# Fitting a minibinder to the sheet face of ThiS

The site on ThiS, a bacterial thiamine biosynthesis protein, poses a mixed chemical problem. Its strands and loops display small aliphatic side chains beside charged groups and exposed backbone, so a binder has to cover nonpolar surface without leaving polar atoms stripped of water and unpaired.

The target sequence: MSVRIRVNGREEDLAAPTVAALLAERGIAAGTRGVAVALNGAVLPSRRWDETPLSAGDALEIIRPVQGG

The starting minibinder, 87 residues long: SVRVTARYRLEGRRIVANAVYEREGEPPRLHHVEISISADDARAHRSKDAEVRAALRERLAIRIAMLIYLDGAGIVNPADIRLTDLN

Predicted structure:
Amino acid sequence: MSVRIRVNGREEDLAAPTVAALLAERGIAAGTRGVAVALNGAVLPSRRWDETPLSAGDALEIIRPVQGG
Amino acid sequence: SVRVTARYRLEGRRIVANAVYEREGEPPRLHHVEISISADDARAHRSKDAEVRAALRERLAIRIAMLIYLDGAGIVNPADIRLTDLN
Repeated sequence: MSVRIRVNGREEDLAAPTVAALLAERGIAAGTRGVAVALNGAVLPSRRWDETPLSAGDALEIIRPVQGG
Repeated sequence: SVRVTARYRLEGRRIVANAVYEREGEPPRLHHVEISISADDARAHRSKDAEVRAALRERLAIRIAMLIYLDGAGIVNPADIRLTDLN
């Protein structure tokens, strides 16, 4: 039975233990410039990504840089 | 003091907004925001579903706060952002 979170308004199976791990699965390395994350309605500074666990029902918003066209 | 306002509308399956960050004694900072939403959420919003509308407004406010943070203006509380629905 999978645990669910919301990412950018879409429900997904929770497959990562931390915010940093989820971002890495999406190709966003620690220290990537121009990336912002909010967890459960609060902006999460990048220095906290590694230490911040993800739990059932979490709501995550991610803004990432636009790749060249 | 800081004031953040945004005017937004639903265009198809996108919420499109222009946000204004104002700090006393400084020029305003402007942010354009677009959020893609599901077809179901778009229909519910057009039908004035209160729960869907509140959730989408909350998500928009969070996105605006994130852009303000990326712009170097600091962290604002999304709940303090005034949203005006143009639809």

All structures and outcomes here are computed predictions, untested by experiment. Each candidate is made from the current lead, the best design so far, and compared with it.

## Helix 2 and the adjoining loop

The first candidate is Y69I, on the binder's helix 2, where Tyr69 rests against target Val43. The prediction is a regression from the current lead. The complex cannot be placed reliably, so there are no new contacts to read, though a short, branched isoleucine may lack the ring's reach.

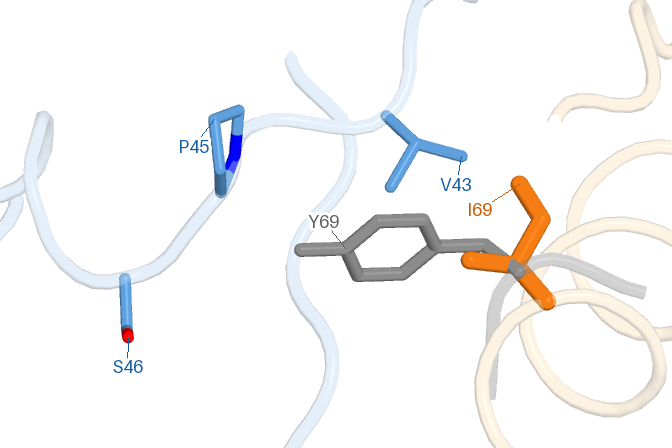
Y69I beside target Val43, Pro45 and Ser46, with the old side chain gray, the new one orange and target residues blue. Dashes in these pictures mark polar contacts in a single prediction; a bond that most other predictions lack is treated as absent in the text.

M66I changes a methionine that lies across target Ala36, Val37, Ala38, Glu61, Ile62 and Ile63. Given this mutation, the binder is predicted to bind far worse. No trustworthy pose emerges. Isoleucine branches at the beta carbon, which plausibly crowds the helix and puts less of the side chain out on the sheet.

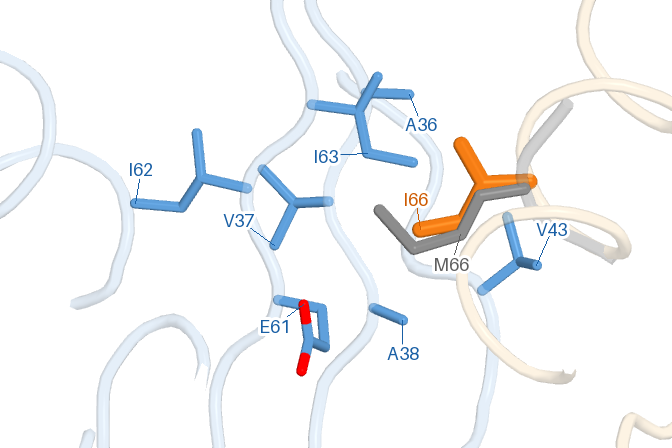
M66I among target Ala36 to Ala38, Val43 and Glu61 to Ile63.

P78T alters a loop proline that grazes target Gly41. Here is what it does: predicted affinity stays about the same, and the current lead stands. Threonine grazes the same glycine, suggesting that this edge contact asks little of the side chain.

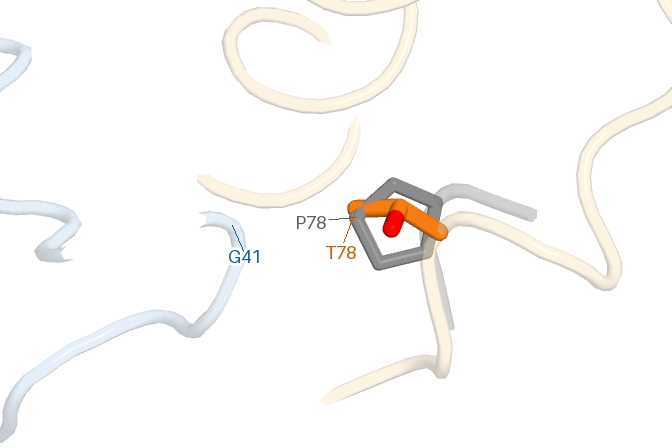
P78T next to target Gly41.

## Strand 3

S36D replaces a strand 3 serine that has no consistent contact with the target. The computed result is an improvement, and this candidate becomes the current lead. Asp36 just brushes target Val66, which hardly explains the gain.

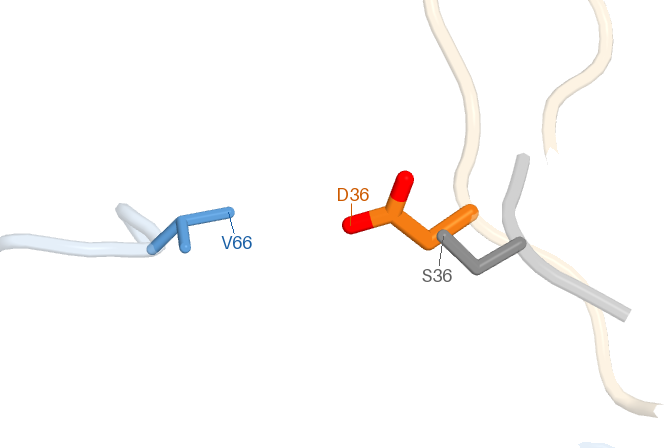
S36D near target Val66, with the old binder laid onto the new pose.

## The rim around target Gly41 and Val43

I75V shortens a loop isoleucine that sits on target Val43 and Pro45. With this mutation, the binder is expected to bind worse. Val75 loses Pro45 and only skims Val43, so the extra carbon probably supplies the reach to cover both.

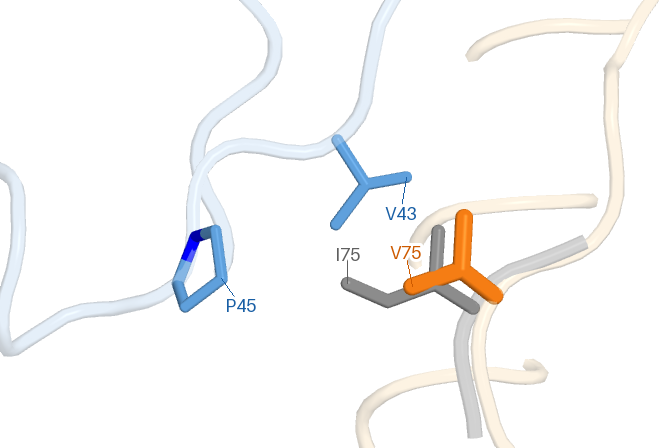
I75V with target Val43 and Pro45.

I62Y puts an aromatic ring on helix 2, where the binder's Ile62 meets target Gly41 and Glu61. Its effect is a sharp fall in predicted affinity. The pose is too uncertain to interpret, but tyrosine may be too large for the space.

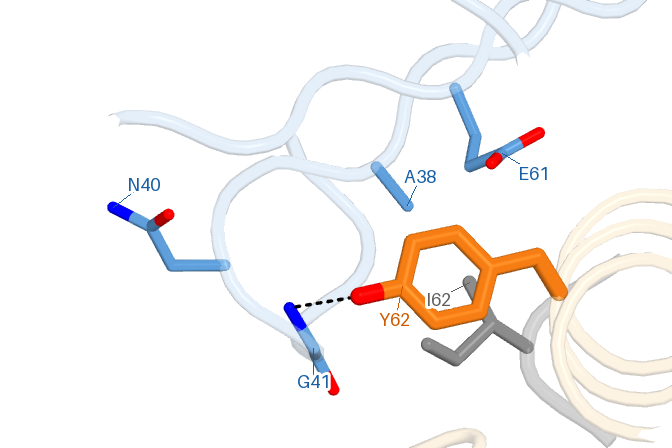
I62Y with target Ala38, Asn40, Gly41 and Glu61.

I75E swaps the isoleucine over target Val43 and Pro45 for an acid. It is modelled as a step back from the current lead. Glu75 makes no lasting contact, presumably because a carboxylate prefers water to this nonpolar patch.

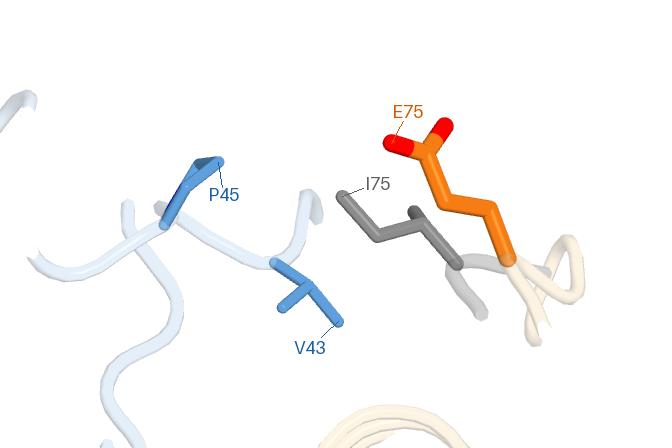
I75E with target Val43 and Pro45.

## The sheet face and its polar border

M66L exchanges the methionine spanning the target's Ala36 to Ala38 and Glu61 to Ile63 strands. If the binder carries it, binding is predicted to improve, and the current lead now includes Leu66. Leucine gives up target Ile62 but adds Val43, while binder Arg63 settles against target Glu61. Branching at the gamma carbon, leucine probably keeps enough reach with less flexibility than methionine.

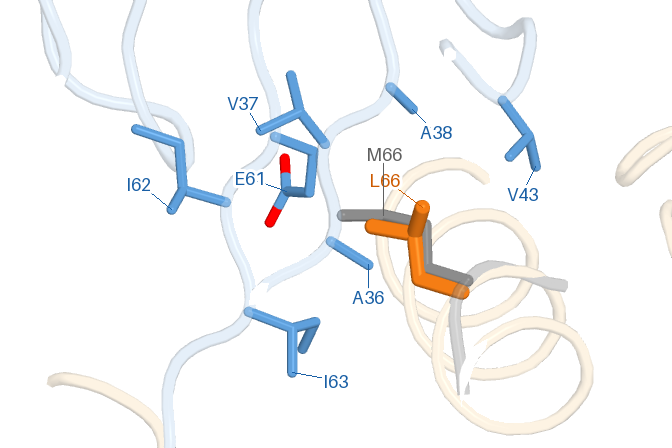
M66L among target Ala36 to Ala38, Val43 and Glu61 to Ile63.

L66A trims that leucine, which covers target Ala36 to Ala38, Val43, Glu61 and Ile63, to a methyl group. This lowers predicted affinity greatly. Ala66 reaches only Ile63, and binder Arg63 loses its packing against Glu61. The likely cost is a cavity in the middle of the interface.

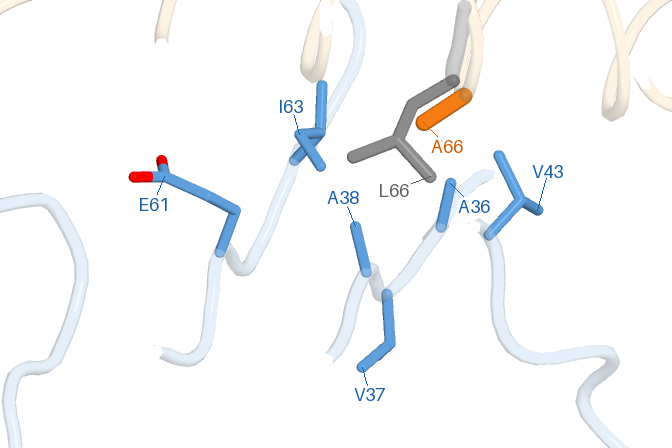
L66A among target Ala36 to Ala38, Val43, Glu61 and Ile63.

L67A trims the neighbouring leucine, which leans on target Ile63. The prediction is essentially no change, so the current lead keeps Leu67. Alanine scarcely reaches Ile63, but binder Arg63 gains a hydrogen bond to the backbone of target Ile62, and binder Leu70 gains packing on target Ile63 and Pro65. The loss and gains may cancel.

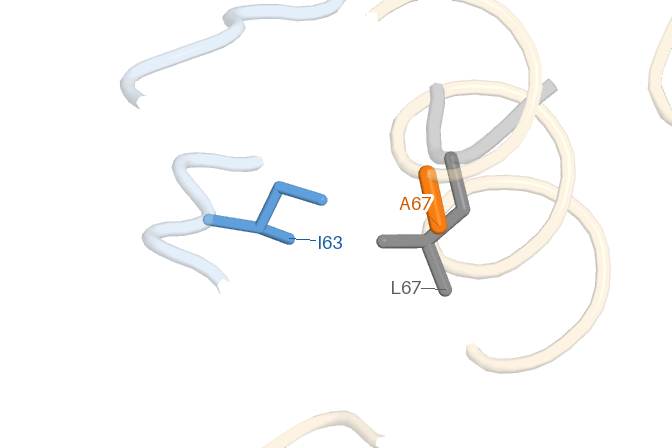
L67A beside target Ile63.

R59L removes an arginine that forms a salt bridge with target Glu61, hydrogen-bonds to the Asn8 backbone and lies against Gly9. A binder with this mutation is predicted to bind worse. Leu59 only grazes Glu61, and binder Arg63 no longer packs there, although binder Leu70 picks up target Pro65. The missing charge and hydrogen bond are the probable cause.

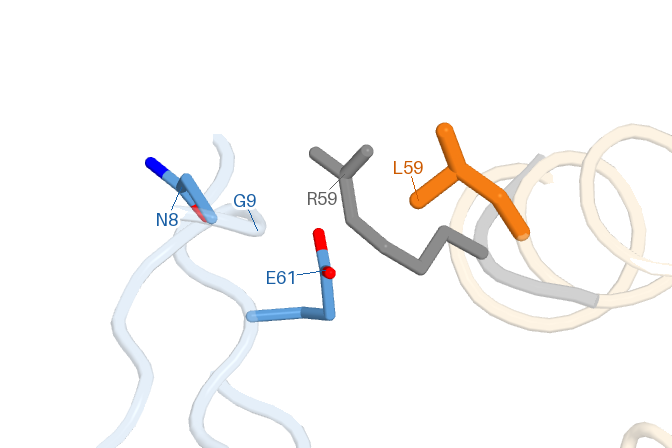
R59L with target Asn8, Gly9 and Glu61.

L67G removes altogether the side chain that leans on target Ile63. Here is its effect: predicted affinity rises greatly, making this the current lead. Gly67 itself hardly touches Ile63, but on binder strand 3, Ile35 now packs against that residue and Glu34 makes a backbone-to-backbone hydrogen bond with target Val66. Binder Arg63 bonds to the backbone of target Ile62, while binder Tyr69 loses a contact with target Pro45.

Glycine usually destabilizes a helix, so my inference is that the space it frees lets the target settle against strand 3. Alanine also brings the Arg63 bond without any benefit, which points to the strand contacts as the difference.

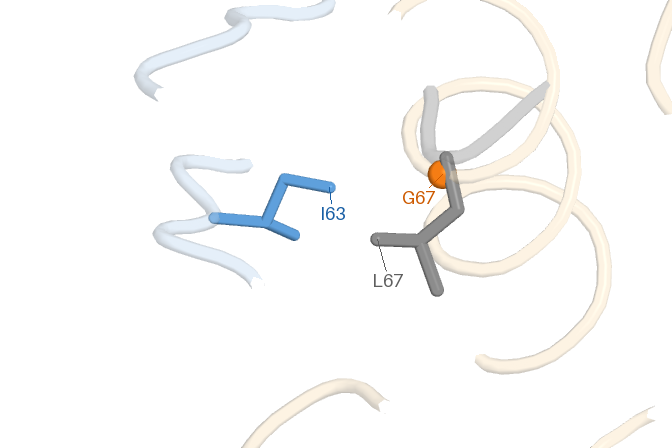
L67G beside target Ile63.

G67P places proline where glycine lightly meets target Ile63. The computed outcome is a large regression. Pro67 has no stable contact, the bond from binder Glu34 to target Val66 disappears, and binder Arg59 and Leu70 lose packing on target Asn8 and Pro65, respectively. Lacking an amide hydrogen, proline probably distorts the helix that positions them.

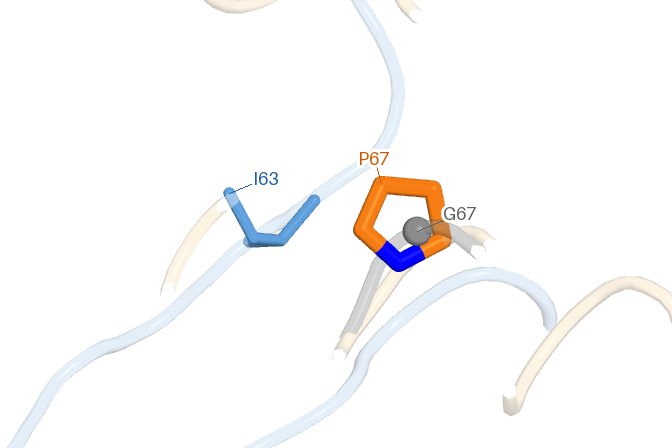
G67P beside target Ile63.

R59W puts an indole in place of the arginine that links target Asn8, Gly9 and Glu61. Given this mutation, the binder is expected to bind much worse. Trp59 packs against Glu61 and hydrogen-bonds to it, but has no salt bridge and misses Asn8 and Gly9. Binder Arg63 also loses its bond to Asn8, and the new Glu34 and Ile35 contacts vanish, though binder Tyr69 gains target Ala36 and Pro45. As with leucine, neutral bulk seems a poor substitute for a long cation.

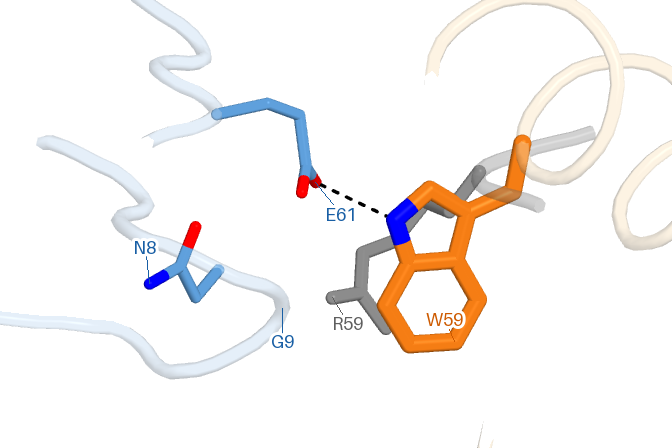
R59W with target Asn8, Gly9 and Glu61.

L66V shortens the leucine lying over target Ala36 to Ala38, Val43, Glu61 and Ile63. It lowers modelled affinity steeply. The valine retains only Ile63, and binder Leu70 loses target Gly34, Val35 and Ile63. Binder Asp36 gains packing and a backbone hydrogen bond with target Arg64, apparently too little to compensate. Like alanine, valine seems too short to span the sheet.

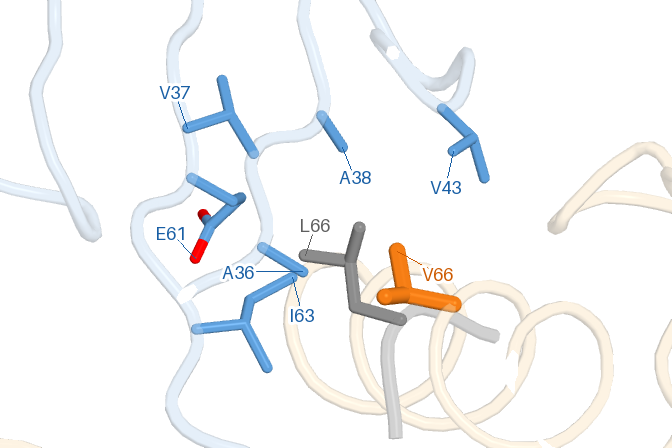
L66V among target Ala36 to Ala38, Val43, Glu61 and Ile63.

## The patch between target Gly34 and Pro65

L70I moves the branch point of a leucine that touches target Gly34, Val35, Ala36, Ile63 and Pro65. The prediction is a regression from the current lead. Ile70 loses Val35 and Pro65, and binder Glu34 loses its backbone bond to target Val66. Since the side chains are isomers, shape is the likely reason.

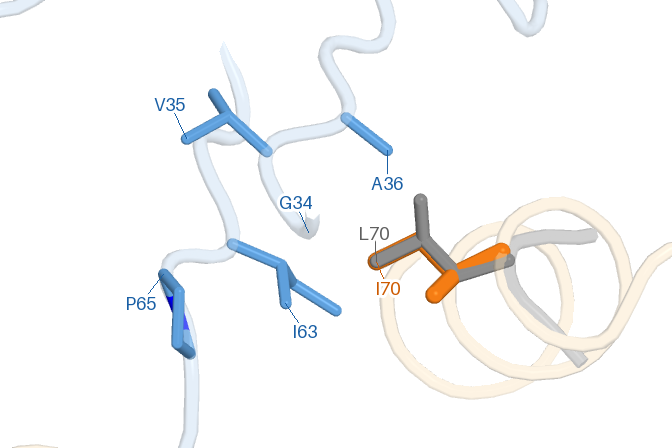
L70I with target Gly34 to Ala36, Ile63 and Pro65.

L70F substitutes a ring for the same leucine, nestled between target Gly34 to Ala36, Ile63 and Pro65. With it, the binder is expected to bind far worse. Phe70 touches only Gly34 and Pro65, as though the ring bridges the edges of the patch without settling into it.

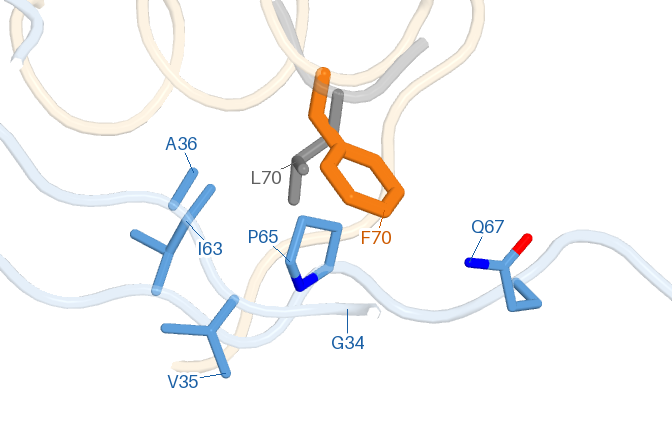
L70F with target Gly34 to Ala36, Ile63, Pro65 and Gln67.

## The whole interface

The best design carries S36D+M66L+L67G. It has a confidently modelled interface and is predicted to bind far better than the starting minibinder.

Its sequence: SVRVTARYRLEGRRIVANAVYEREGEPPRLHHVEIDISADDARAHRSKDAEVRAALRERLAIRIALGIYLDGAGIVNPADIRLTDLN

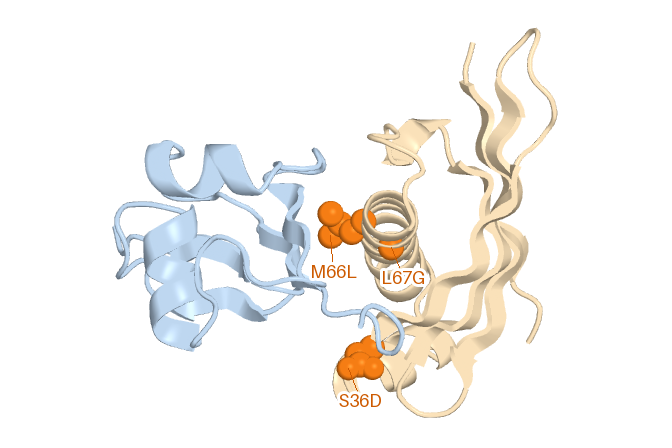
The final complex, with the target pale blue, the binder pale orange and the side chains that differ from the start as orange spheres.

The predictions favor a binder that lays helix 2 closely across the ThiS sheet, with leucines at binder positions 66 and 70 and glycine at 67. That glycine appears to let strand 3 join in, with binder Ile35 on target Ile63 and the Glu34 backbone paired with target Val66. Aspartate is favored over serine at binder position 36, for unclear reasons.

At the polar border, the predictions favor arginine at binder position 59, engaging target Glu61 and Asn8. Binder Arg63 shares those partners, and binder Asp40 forms a salt bridge with target Arg10, though neither position is varied here. Around the rim, the preferred binder residues are Ile62, Tyr69 and Ile75, while position 78 accepts proline or threonine.

The binder substitutions predicted to hurt are short or beta-branched residues at 66, proline at 67, isoleucine at 69 or 70, an aromatic ring at 62 or 70, neutral bulk at 59, and a shorter or acidic side chain at 75.